User: One phenylalanine on this target is touched by both antibody chains in the starting model, and so anchors the site. The target is a DUF3343 domain-containing protein from an Oscillospiraceae bacterium.
Target sequence: MQRYCFTFRSITSAMQAQTLLKQAGIPAALMRTPSELRTHGCGYCLSVGEKSYFASESILMQGEKRYQKSYQRTEHGSWQEVEA
Starting antibody, heavy-chain and light-chain variable domains: VH: DVQLQESGPSLVKPSQTLSLTCSVTGDSVKRRPWSWIRKFPGNRLEYMGYVGYSNYRSYNPSLKSRISITRDTSKNQYYLDLNSVTTEDTATYYCANLNRFYWGQGTLVTVSA VL: DIVLTQSPATLSVTPGNSVSLSCRASQSISYLLHWYQQKSHESPRLLIKYATKLESGIPSRFSGSGSGTDFTLSINSVETEDFGMYFCQQIKDDLVTFGGGTKLEIK

Structure prediction before any mutation:
């Protein structure tokens, strides 16, 4: 089960970020942002596994922040923002 | 500049709870994973965990139910609580943000009767 | 857990000579490894990030190499201020782990 997602405004930026994570050996699934998380035009997200938050956040913040927001999936199946 | 500063007791009795505070300036504790690391006598480093959003804490399994890492965004502080300490918990404790490479200066906590 | 094994545990060197320090991971961590120096009574100091990237302000005599499971920190022409402990750290897994360290000391 994927437990984190990073949101993006465009599919192009999401695909670029996915490539960076793949190069580091981190599988990331590109998908449409869950409807309950759609604010401010972020229609795409990358979902990563529950043990990959540190590496993903590190890579996507290297140099410049490449994502808009990040979320973790709670035990009850909802999403909570990791960065407020 | 970002600064991290540990504070708390330097001596704790066995079976008590070790409680430390990390005060952060120059960055927000709500924006990034914030961690506790300790260094044992003999120079071995152990990652203890980081604060995430509620109900999701990435803790070292060796510390399981003994550890709690929480934060107070209004004070820009985050906290370590380590329950039921023994003399084997004697170490220098660091607060850190490992993805931004910020480290506090460290505080020695001795567990002794 | 991802175990990082550093060798040697202690390395004695005469200033001016070059050394290499090893860090081996129990499974592939790609390039997700950092190197730190820690002197007595100080916090760890970042030297190399992501296996090979020299941190700003660190002398160019330090360099990092490797990927996957085998990583090396090299110090060309060791200076007296370089003595101390060296640790590798991985971030591939959210359970961050550190190597056991290499003590660099004067011969």
């Amino acid at each position: 089960m994927q437990r984190y997602c990073f949101t993006f405004r465009s599919i192009t930026s999401a695909m670029q970020a996915q490539t960076l994570l793949k190069q580091a050996g981190i599988p990331a699934a590109l998908m449409r942002t869950p409807s309950e998380l759609r604010t401010h035009g972020c229609g795409y997200c990358l979902s990563v596994g529950e043990k990959s938050y540190f590496a993903s956040e590190s890579i996507l913040m290297q140099g410049e922040k490449r994502y808009q927001k990040s979320y973790q999936r709670t035990e009850h199946g909802s999403w909570q923002e990791v960065e407020a | 500049d970002v600064q991290l500063q540990e504070s708390g007791p330097s001596l704790v009795k066995p079976s008590q709870t070790l409680s430390l505070t990390c005060s952060v300036t120059g960055d927000s504790v709500k924006r990034r994973p914030w961690s506790w690391i300790r260094k044992f006598p003999g120079n071995r480093l152990e990652y203890m965990g980081y604060v995430g959003y509620s109900n999701y804490r990435s803790y070292n399994p060796s510390l399981k139910s003994r550890i709690s890492i929480t934060r107070d965004t209004s004070k820009n502080q985050y906290y370590l609580d380590l329950n039921s300490v023994t003399t084997e918990d004697t170490a220098t404790y660091y607060c850190a943000n490992l993805n931004r490479f910020y480290w506090g200066q460290g505080t020695l906590v001795t567990v002794s009767a | 857990d991802i175990v990082l094994t550093q060798s040697p545990a202690t390395l004695s060197v005469t200033p001016g000579n070059s050394v290499s320090l090893s860090c081996r991971a129990s499974q592939s961590i790609s390039y997700l490894l950092h190197w730190y120096q820690q002197k007595s009574h100080e916090s760890p100091r970042l030297l190399i990030k992501y296996a090979t990237k020299l941190e700003s302000g660190i002398p160019s005599r330090f360099s990092g190499s490797g990927s996957g499971t085998d990583f090396t920190l090299s110090i060309n022409s060791v200076e007296t201020e370089d003595f101390g402990m060296y640790f590798c750290q991985q971030i591939k897994d959210d359970l961050v782990t550190f190597g056991g360290g290499t003590k660099l000391e004067i011969k």
What surrounds that phenylalanine, and how are the effects known?

Expert: It is target Phe54. Heavy-chain Pro33, Tyr47, Tyr50 and Asn99 pack on it, as do light-chain Asp94 and Val96. Antibody numbers simply count along each chain. Structures and effects alike are calculated from modelled interfaces; no experiment stands behind them.

User: Trial 1 combines heavy-chain Arg31→Ser/Gly52→Thr with light-chain Ser30→Thr. Positions 31 and 52 lie in CDR-H1 and CDR-H2, light-chain 30 in CDR-L1. What happens?

Expert: The set is predicted to be advantageous and becomes the template. Heavy-chain Arg31 made little contact, and neither does Ser31. Thr52 now packs on target Val82, which Gly52 did not touch. Light-chain Thr30 keeps Ser30's packing on target Ala24 and adds a side-chain hydrogen bond to its backbone. A likely reason is that threonine offers both a methyl and a hydroxyl group, though the three swaps share the credit.

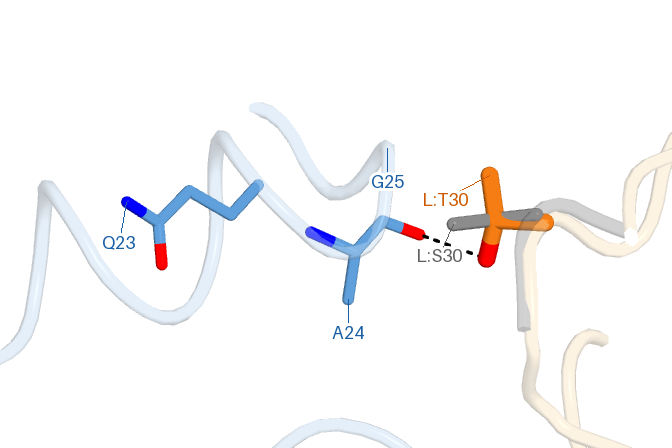
Light-chain Ser30→Thr beside target Gln23, Ala24 and Gly25, with the old side chain in gray, the new one in orange and the target in blue. Here and below, any dashes link polar atoms that lie close in one sampled model; some don't hold up in repeat predictions, and the text doesn't count them.

User: Trial 2 takes heavy-chain Tyr53→Gly/Ser54→Lys in CDR-H2, Arg100→Leu in CDR-H3, and light-chain Asp94→Leu in CDR-L3. How does it compare?

Expert: It is predicted to bind worse, so the template stays. Ser54 had packed on target Gln80 and hydrogen-bonded with Glu81; Lys54 hardly makes contact. Leu100 loses Arg100's salt bridge with target Glu57. Light-chain Leu94 keeps the backbone pairing with target Lys51 but loses Asp94's contacts with Ser52, Tyr53 and Phe54. Perhaps a long, charged lysine suits the spot beside Glu81 less well than a small serine, but the trial doesn't separate the four swaps.

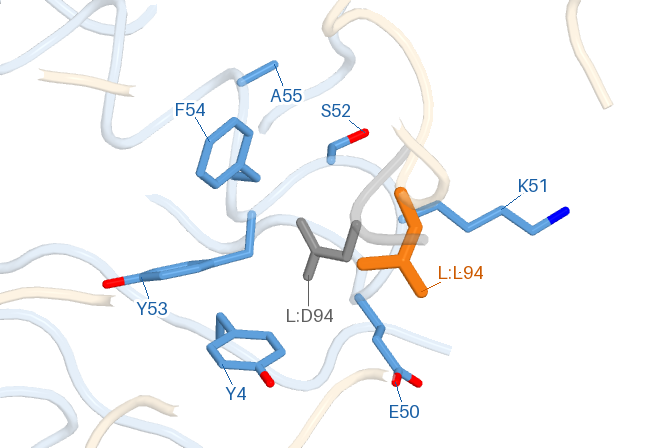
Light-chain Asp94→Leu near target Lys51, Tyr53 and Phe54.

User: Trial 3 keeps Tyr53→Gly but joins it to heavy-chain Pro33→Ile/Tyr56→Val and light-chain Val96→Leu. Does the new company matter?

Expert: This set outperforms the template in silico and replaces it. Ile33 packs on target Tyr53, Phe54 and Glu57, where Pro33 met Tyr53 and Val82. Gly53 gives up most of Tyr53's contacts with the target's 81–84 stretch, yet neighboring Ser54 gains backbone hydrogen bonds to Gln80 and Val82. Val56 packs on Gln72 and Val82, and light-chain Leu96 stays on Phe54. Arg100's salt bridge with Glu57 disappears even so. Isoleucine's larger nonpolar surface probably suits the two target aromatics, though no swap is isolated.

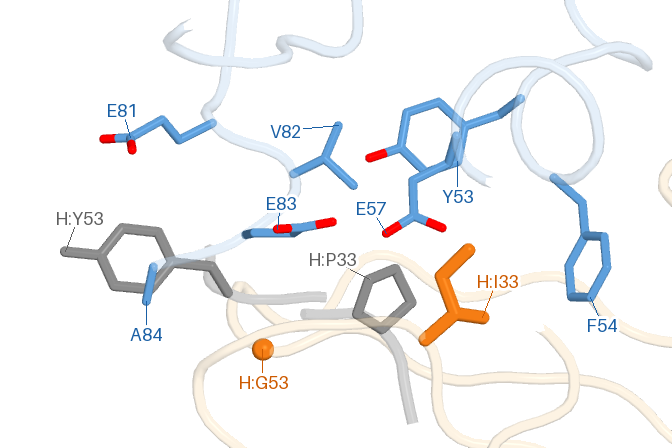
Heavy-chain Pro33→Ile/Tyr53→Gly with target Tyr53, Phe54, Glu57 and Val82.

User: Trial 4 is heavy-chain Lys30→Gly with light-chain Thr30→Leu/Leu32→Tyr/Ile91→Met. What becomes of the template's contacts?

Expert: The combination is predicted to be strongly damaging, and the template is retained. In the template, heavy-chain Lys30 pairs with target Ala84 through the backbone, light-chain Thr30 and Leu32 hold Ala24, and Ile91 packs on Phe54. The model cannot place the variant reliably, so its new contacts can't be read. One plausible contributor is Leu30, which has no polar group to replace threonine's hydrogen bond.

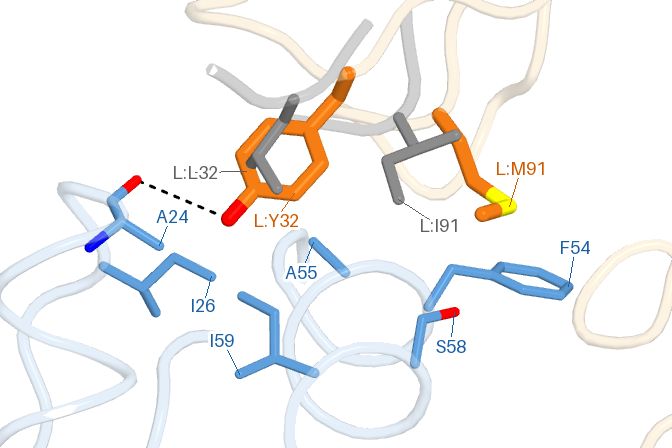
Light-chain Leu32→Tyr/Ile91→Met around target Ala24, Phe54 and Ile59.

User: Trial 5 has heavy-chain Ile33→Leu and light-chain Thr30→Asp/Ile91→Leu/Leu96→Glu. Three of those four positions face Phe54. What is the result?

Expert: Predicted binding is much weaker; nothing carries forward. Ile33, Ile91 and Leu96 all pack on Phe54 in the template, while Thr30 bonds to Ala24's backbone. Again the model offers no dependable arrangement. Glu96 is a reasonable suspect, since it would set a negative charge against an aromatic ring, but the other swaps can't be cleared.

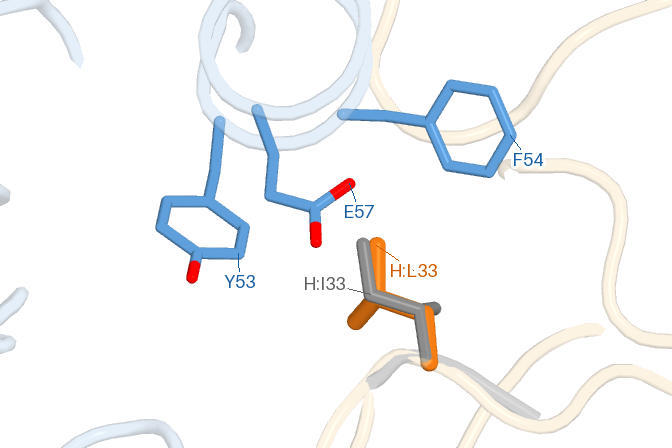
Heavy-chain Ile33→Leu, laid onto the earlier design's pose, beside target Tyr53, Phe54 and Glu57.

User: Trial 6 pairs heavy-chain Thr52→Phe/Asn99→Val with light-chain Leu32→Ala. Asn99 is in CDR-H3. How does this fare?

Expert: It underperforms the template in silico and is dropped. Phe52 gains packing on target Tyr4 and Tyr53. Val99 still touches Phe54 and Glu57 but loses Asn99's hydrogen bonds to Phe54's backbone, Glu57 and Ser58. Light-chain Ala32 lets go of Ala24 and Ile59. Valine's side chain can't hydrogen-bond, which may explain part of the loss.

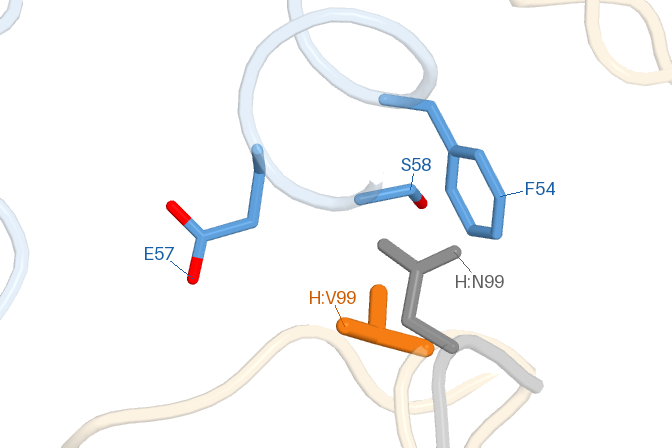
Heavy-chain Asn99→Val near target Phe54, Glu57 and Ser58.

User: Trial 7 is heavy-chain Gly53→Leu/Leu98→Pro with light-chain Asp94→Tyr. Does adding bulk help?

Expert: No, the set is predicted to bind worse, and the template holds. Leu53 packs on target Glu83, and Pro98 remains on Phe54. Light-chain Tyr94 retains Lys51 but loses Asp94's contacts with Tyr53 and Phe54. Heavy-chain Ile33 also loses Tyr53 and Glu57. Arg32 now lies close to target Lys65, and repulsion between those positive charges may add to the cost.

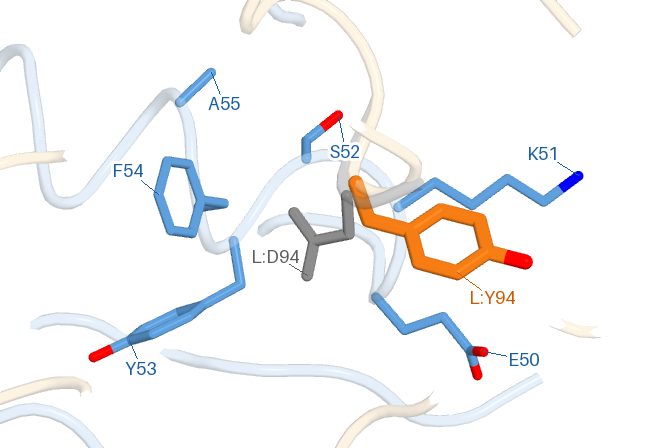
Light-chain Asp94→Tyr by target Lys51, Tyr53 and Phe54.

User: Trial 8 tries heavy-chain Gly53→Tyr and light-chain Tyr50→Leu/Ile91→Pro/Asp94→Leu. Position 50 is in CDR-L2. What changes?

Expert: There is a large predicted loss, so the template remains. Light-chain Tyr50 had hydrogen-bonded with target Ser58, both backbone and side chain; Leu50 keeps only the packing on Gln62. Pro91 leaves Phe54, Leu94 keeps just its packing on Lys51, and heavy-chain Tyr53 finds no lasting contact. Leucine's lack of a polar group likely matters at Ser58.

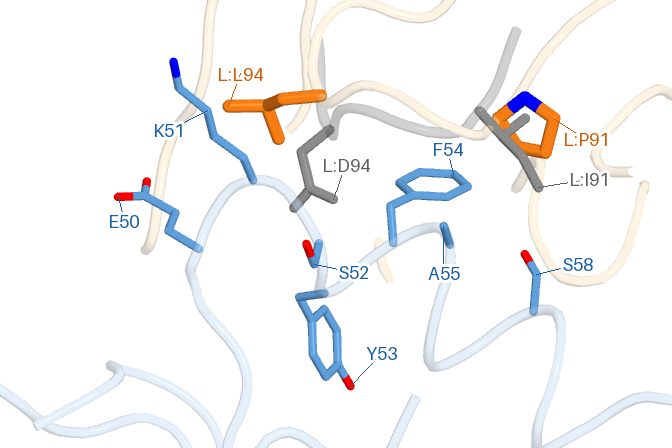
Light-chain Asp94→Leu/Ile91→Pro near target Lys51, Phe54 and Ser58.

User: Trial 9 places heavy-chain Ser54→Tyr/Asn99→Leu alongside light-chain Leu96→Phe. Is a larger side chain at 54 useful?

Expert: The trio is predicted to be severely damaging and is set aside. Tyr54 makes plenty of contact, packing on target Gln80 through Glu83 and bonding to the backbones of Glu81 and Glu83. Elsewhere, Leu99 packs on Phe54 without Asn99's hydrogen bonds, and light-chain Phe96 loses its hold on Phe54. Nonpolar leucine replacing asparagine is one probable cause.

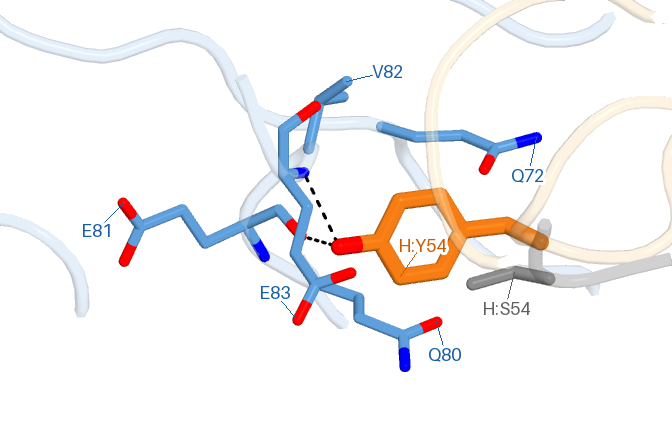
Heavy-chain Ser54→Tyr, with the old binder laid onto the new pose, along target Gln80, Glu81, Val82 and Glu83.

User: Trial 10 brings heavy-chain Ser54→Pro/Asn99→Arg and light-chain Lys53→Thr/Asp94→Leu. Can arginine exploit the nearby acids?

Expert: It does in the model, yet the set is predicted to bind worse than the template, which stays. Arg99 forms salt bridges with target Glu57 and Glu83. Against that, Pro54 loses the side-chain hydrogen bonds to Glu81 and Ala84, Ile33 loses Tyr53 and Phe54, and Leu94 no longer touches that pair. Light-chain Thr53 also drops Lys53's bond to Gln62, perhaps because threonine is shorter.

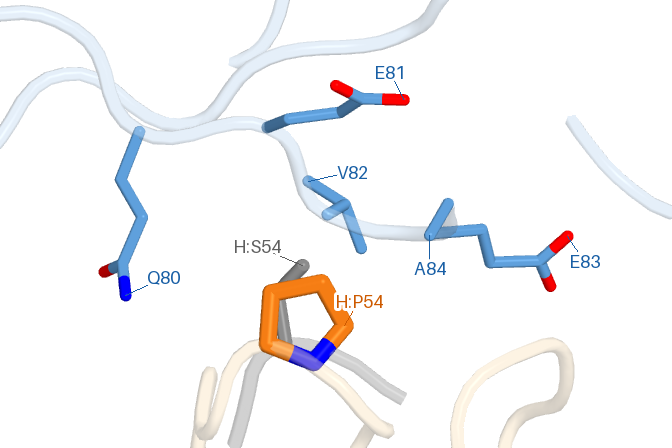
Heavy-chain Ser54→Pro beside target Gln80, Glu81, Val82 and Glu83.

User: Trial 11 uses heavy-chain Ser54→Glu/Asn99→Arg and light-chain Asp94→Leu. What does an acid do at 54?

Expert: This version is predicted to bind far worse; the template is unchanged. Glu54 keeps a backbone bond to target Gln80 but sits near Glu83, and two negative charges there should repel. Arg99 again reaches Glu57, while Thr52 loses its hydrogen bond to Val82's backbone and Leu94 loses Tyr53 and Phe54.

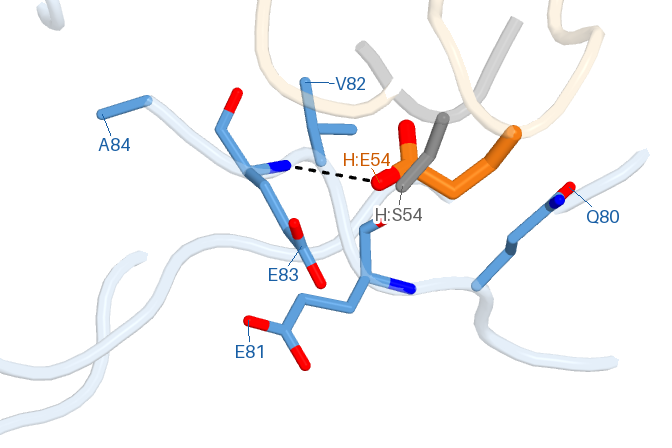
Heavy-chain Ser54→Glu facing target Gln80, Val82 and Glu83.

User: Trial 12 combines heavy-chain Thr52→Ala/Leu98→Asp with light-chain Thr30→Asp/Tyr31→Thr. How does it come out?

Expert: A predicted loss, so none is kept. Ala52 scarcely touches Val82 and gives up Thr52's hydrogen bond. Light-chain Asp30 packs on Ala24 and Gly25 without bonding to Ala24, and Thr31 makes only slight contact there. Asp98 still packs on Phe54, though a charged side chain is probably a poorer partner for that ring than leucine.

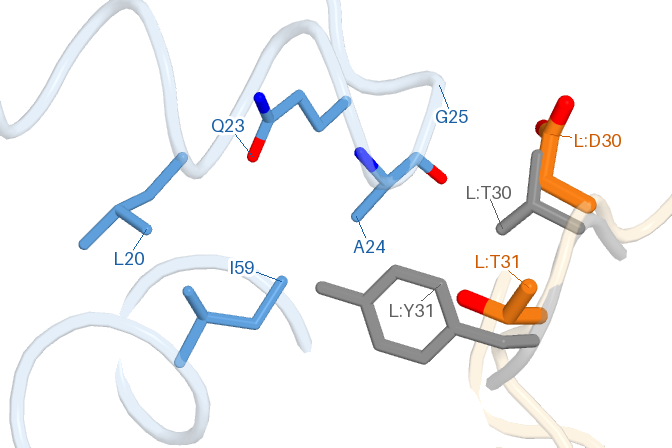
Light-chain Thr30→Asp/Tyr31→Thr around target Ala24, Gly25 and Ile59.

User: Trial 13 has heavy-chain Ser54→Ala and light-chain Thr30→Val/Leu32→Phe/Asp94→Asn. Do these closer substitutes serve?

Expert: The predicted loss is large, and the template stands. Phe32 spreads over target Ala24, Ile26, Ala55 and Ile59, and Asn94 keeps its bonds to the backbones of Tyr53 and Phe54. But Ala54 loses Ser54's side-chain hydrogen bonds, and Val30 loses Thr30's. Both replacements lack a hydroxyl, a possible shared cause.

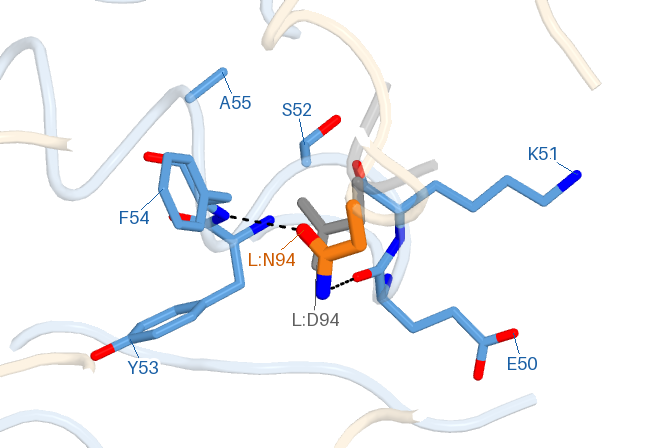
Light-chain Asp94→Asn near target Glu50, Lys51, Tyr53 and Phe54.

User: Trial 14 tests heavy-chain Ser31→Asn/Ser54→His with light-chain Asp93→Asn/Leu96→Phe. What happens along the strand?

Expert: The group is predicted to be heavily damaging and goes no further. His54 still bonds to target Glu81's backbone, but the backbone hydrogen bonds to Gln80 and Val82 vanish; histidine's extra size may disturb them. Asn99 also loses its bond to Phe54's backbone. Asn31 touches the target only lightly, while light-chain Asn93 and Phe96 keep their partners, Lys51 and Phe54.

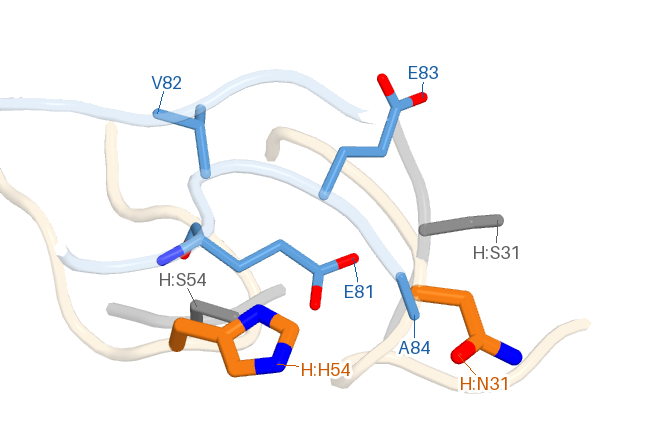
Heavy-chain Ser54→His/Ser31→Asn with target Glu81, Val82, Glu83 and Ala84.

User: Trial 15 is heavy-chain Ser31→Glu/Val56→Leu and light-chain Asp94→Gly/Leu96→Pro. Does losing the side chain at 94 matter?

Expert: As a group, these swaps are predicted to be tolerated, roughly matching the template, which is kept. Gly94 retains only the backbone pairing with Lys51. Pro96 stays on Phe54, Leu56 adds Gln80 to its packing, and light-chain Ile91 gains Ala55. Those additions may offset what Asp94 gave, so its own worth remains uncertain.

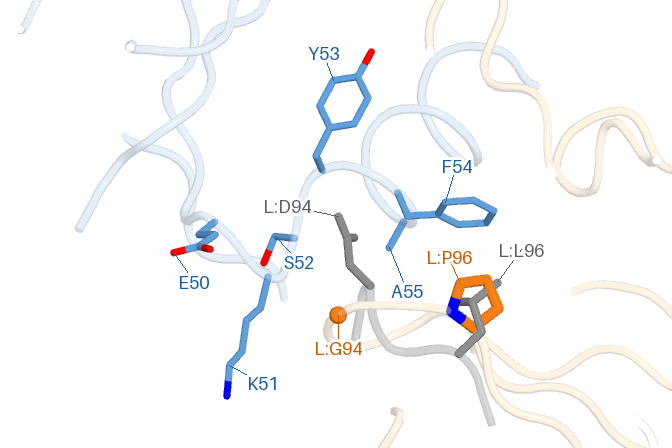
Light-chain Asp94→Gly/Leu96→Pro by target Lys51, Tyr53 and Phe54.

User: Trial 16 puts heavy-chain Thr52→Ala/Gly53→Asp/Ser54→Asp with light-chain Tyr31→Ala. What do paired aspartates do?

Expert: In silico, the set falls far behind the template and is rejected. Asp53 and Asp54 both sit close to target Glu83, where like charges probably repel, although Asp53 also bonds to its backbone. Ser54's hydrogen bonds are gone. Light-chain Ala31 finds no stable partner, and neighboring Leu32 loses Ala24 and Ile59.

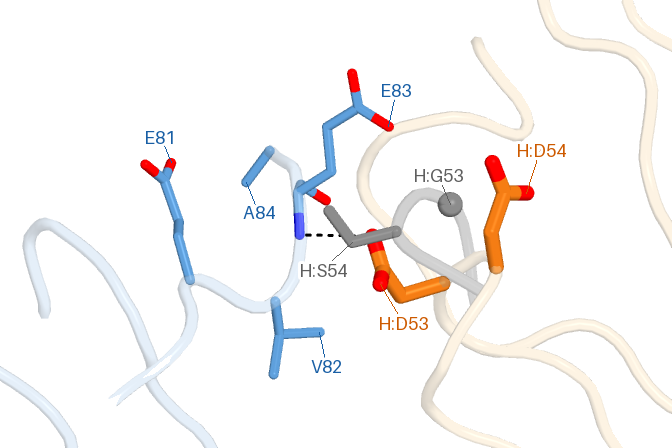
Heavy-chain Ser54→Asp/Gly53→Asp against target Glu81, Val82 and Glu83.

User: Trial 17 changes only the light chain: Tyr31→Ile/Ile91→Phe/Lys92→Leu/Leu96→Phe. Do more aromatics improve the grip on Phe54?

Expert: No; predicted binding is far weaker, and the template persists. Phe91 and Phe96 do pack on Phe54, with Phe91 adding Ala55. Ile31 loses Ala24, Leu92 barely meets Gly25, and heavy-chain Ser54 loses its backbone pairing with Val82. These contacts don't fully account for so large a drop.

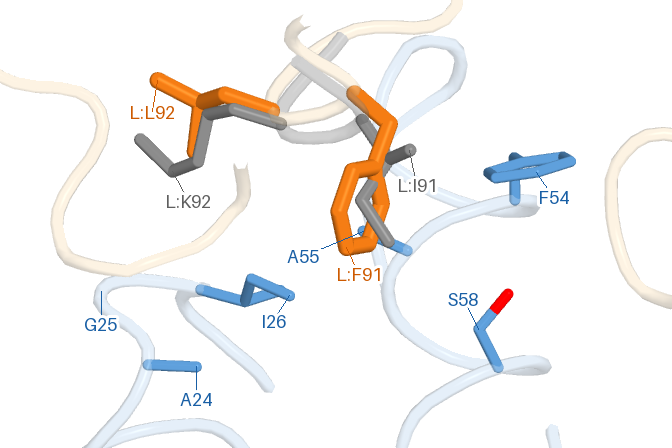
Light-chain Lys92→Leu/Ile91→Phe around target Gly25, Phe54 and Ala55.

User: Trial 18 combines heavy-chain Ile33→Asn with light-chain Leu32→Pro/Asp94→Ser. What is predicted?

Expert: Severe damage, with the template left as it was. Ile33 had packed on Tyr53, Phe54 and Glu57, Leu32 on Ala24 and Ile59, and Asp94 on Lys51, Tyr53 and Phe54. No reliable pose emerges for the variant. Polar asparagine is likely a poor match for the aromatic pair, but the swaps can't be separated.

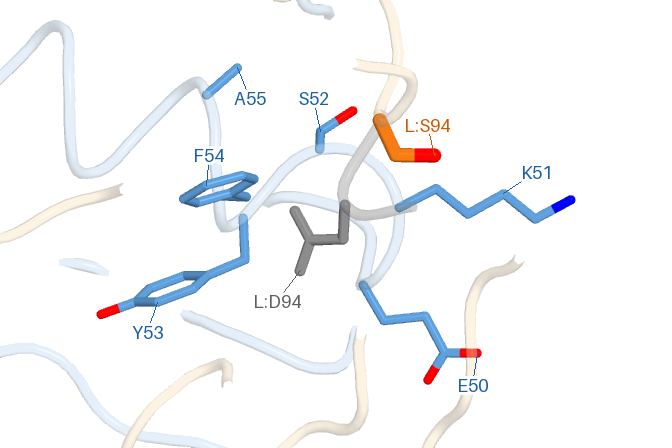
Light-chain Asp94→Ser near target Lys51, Tyr53 and Phe54.

User: Which design is best overall?

Expert: The one from trial 3, predicted to bind far better than the start. It carries heavy-chain Arg31→Ser/Pro33→Ile/Gly52→Thr/Tyr53→Gly/Tyr56→Val and light-chain Ser30→Thr/Val96→Leu.
Best design, heavy-chain and light-chain variable domains: VH: DVQLQESGPSLVKPSQTLSLTCSVTGDSVKSRIWSWIRKFPGNRLEYMGYVTGSNVRSYNPSLKSRISITRDTSKNQYYLDLNSVTTEDTATYYCANLNRFYWGQGTLVTVSA VL: DIVLTQSPATLSVTPGNSVSLSCRASQSITYLLHWYQQKSHESPRLLIKYATKLESGIPSRFSGSGSGTDFTLSINSVETEDFGMYFCQQIKDDLLTFGGGTKLEIK

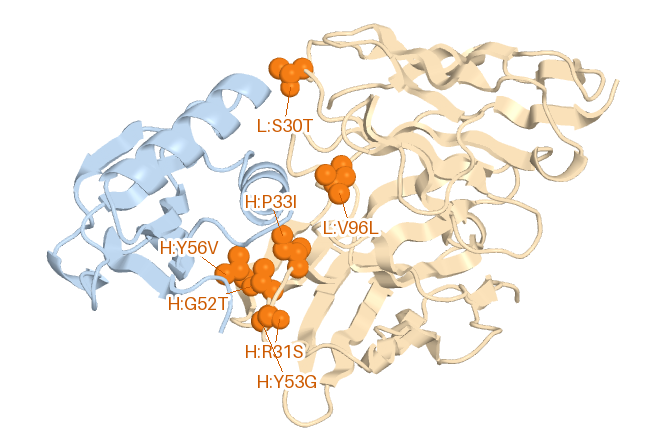
The whole final complex, target in pale blue and binder in pale orange, with side chains that differ from the start as orange spheres.

User: What, then, does this target want from a binder?

Expert: Around Phe54, the predictions favor mid-sized nonpolar side chains: heavy-chain Ile33 and Leu98, light-chain Ile91 and Leu96. Proline at 96 was tolerated in company, while sets with glutamate or phenylalanine there fell sharply. Heavy-chain Asn99 supplies polar contacts beside the ring; valine, leucine and arginine never appeared in a better set, even when arginine found salt bridges.

Along target residues 80–84, they favor Thr52, compact Gly53 and small, hydroxyl-bearing Ser54. Every set replacing Ser54 lost ground, and acids at 54 look especially unwise near Glu83. On the light chain, Thr30, Tyr31 and Leu32 cover Ala24, with Leu32 also meeting Ile59, while Tyr50 and Lys53 offer hydrogen bonds to Ser58 and Gln62. Asp94 is less settled: leucine and tyrosine came with losses, but glycine was tolerated. Since swaps always came in groups, these are preferences for whole combinations, not proven effects of single residues.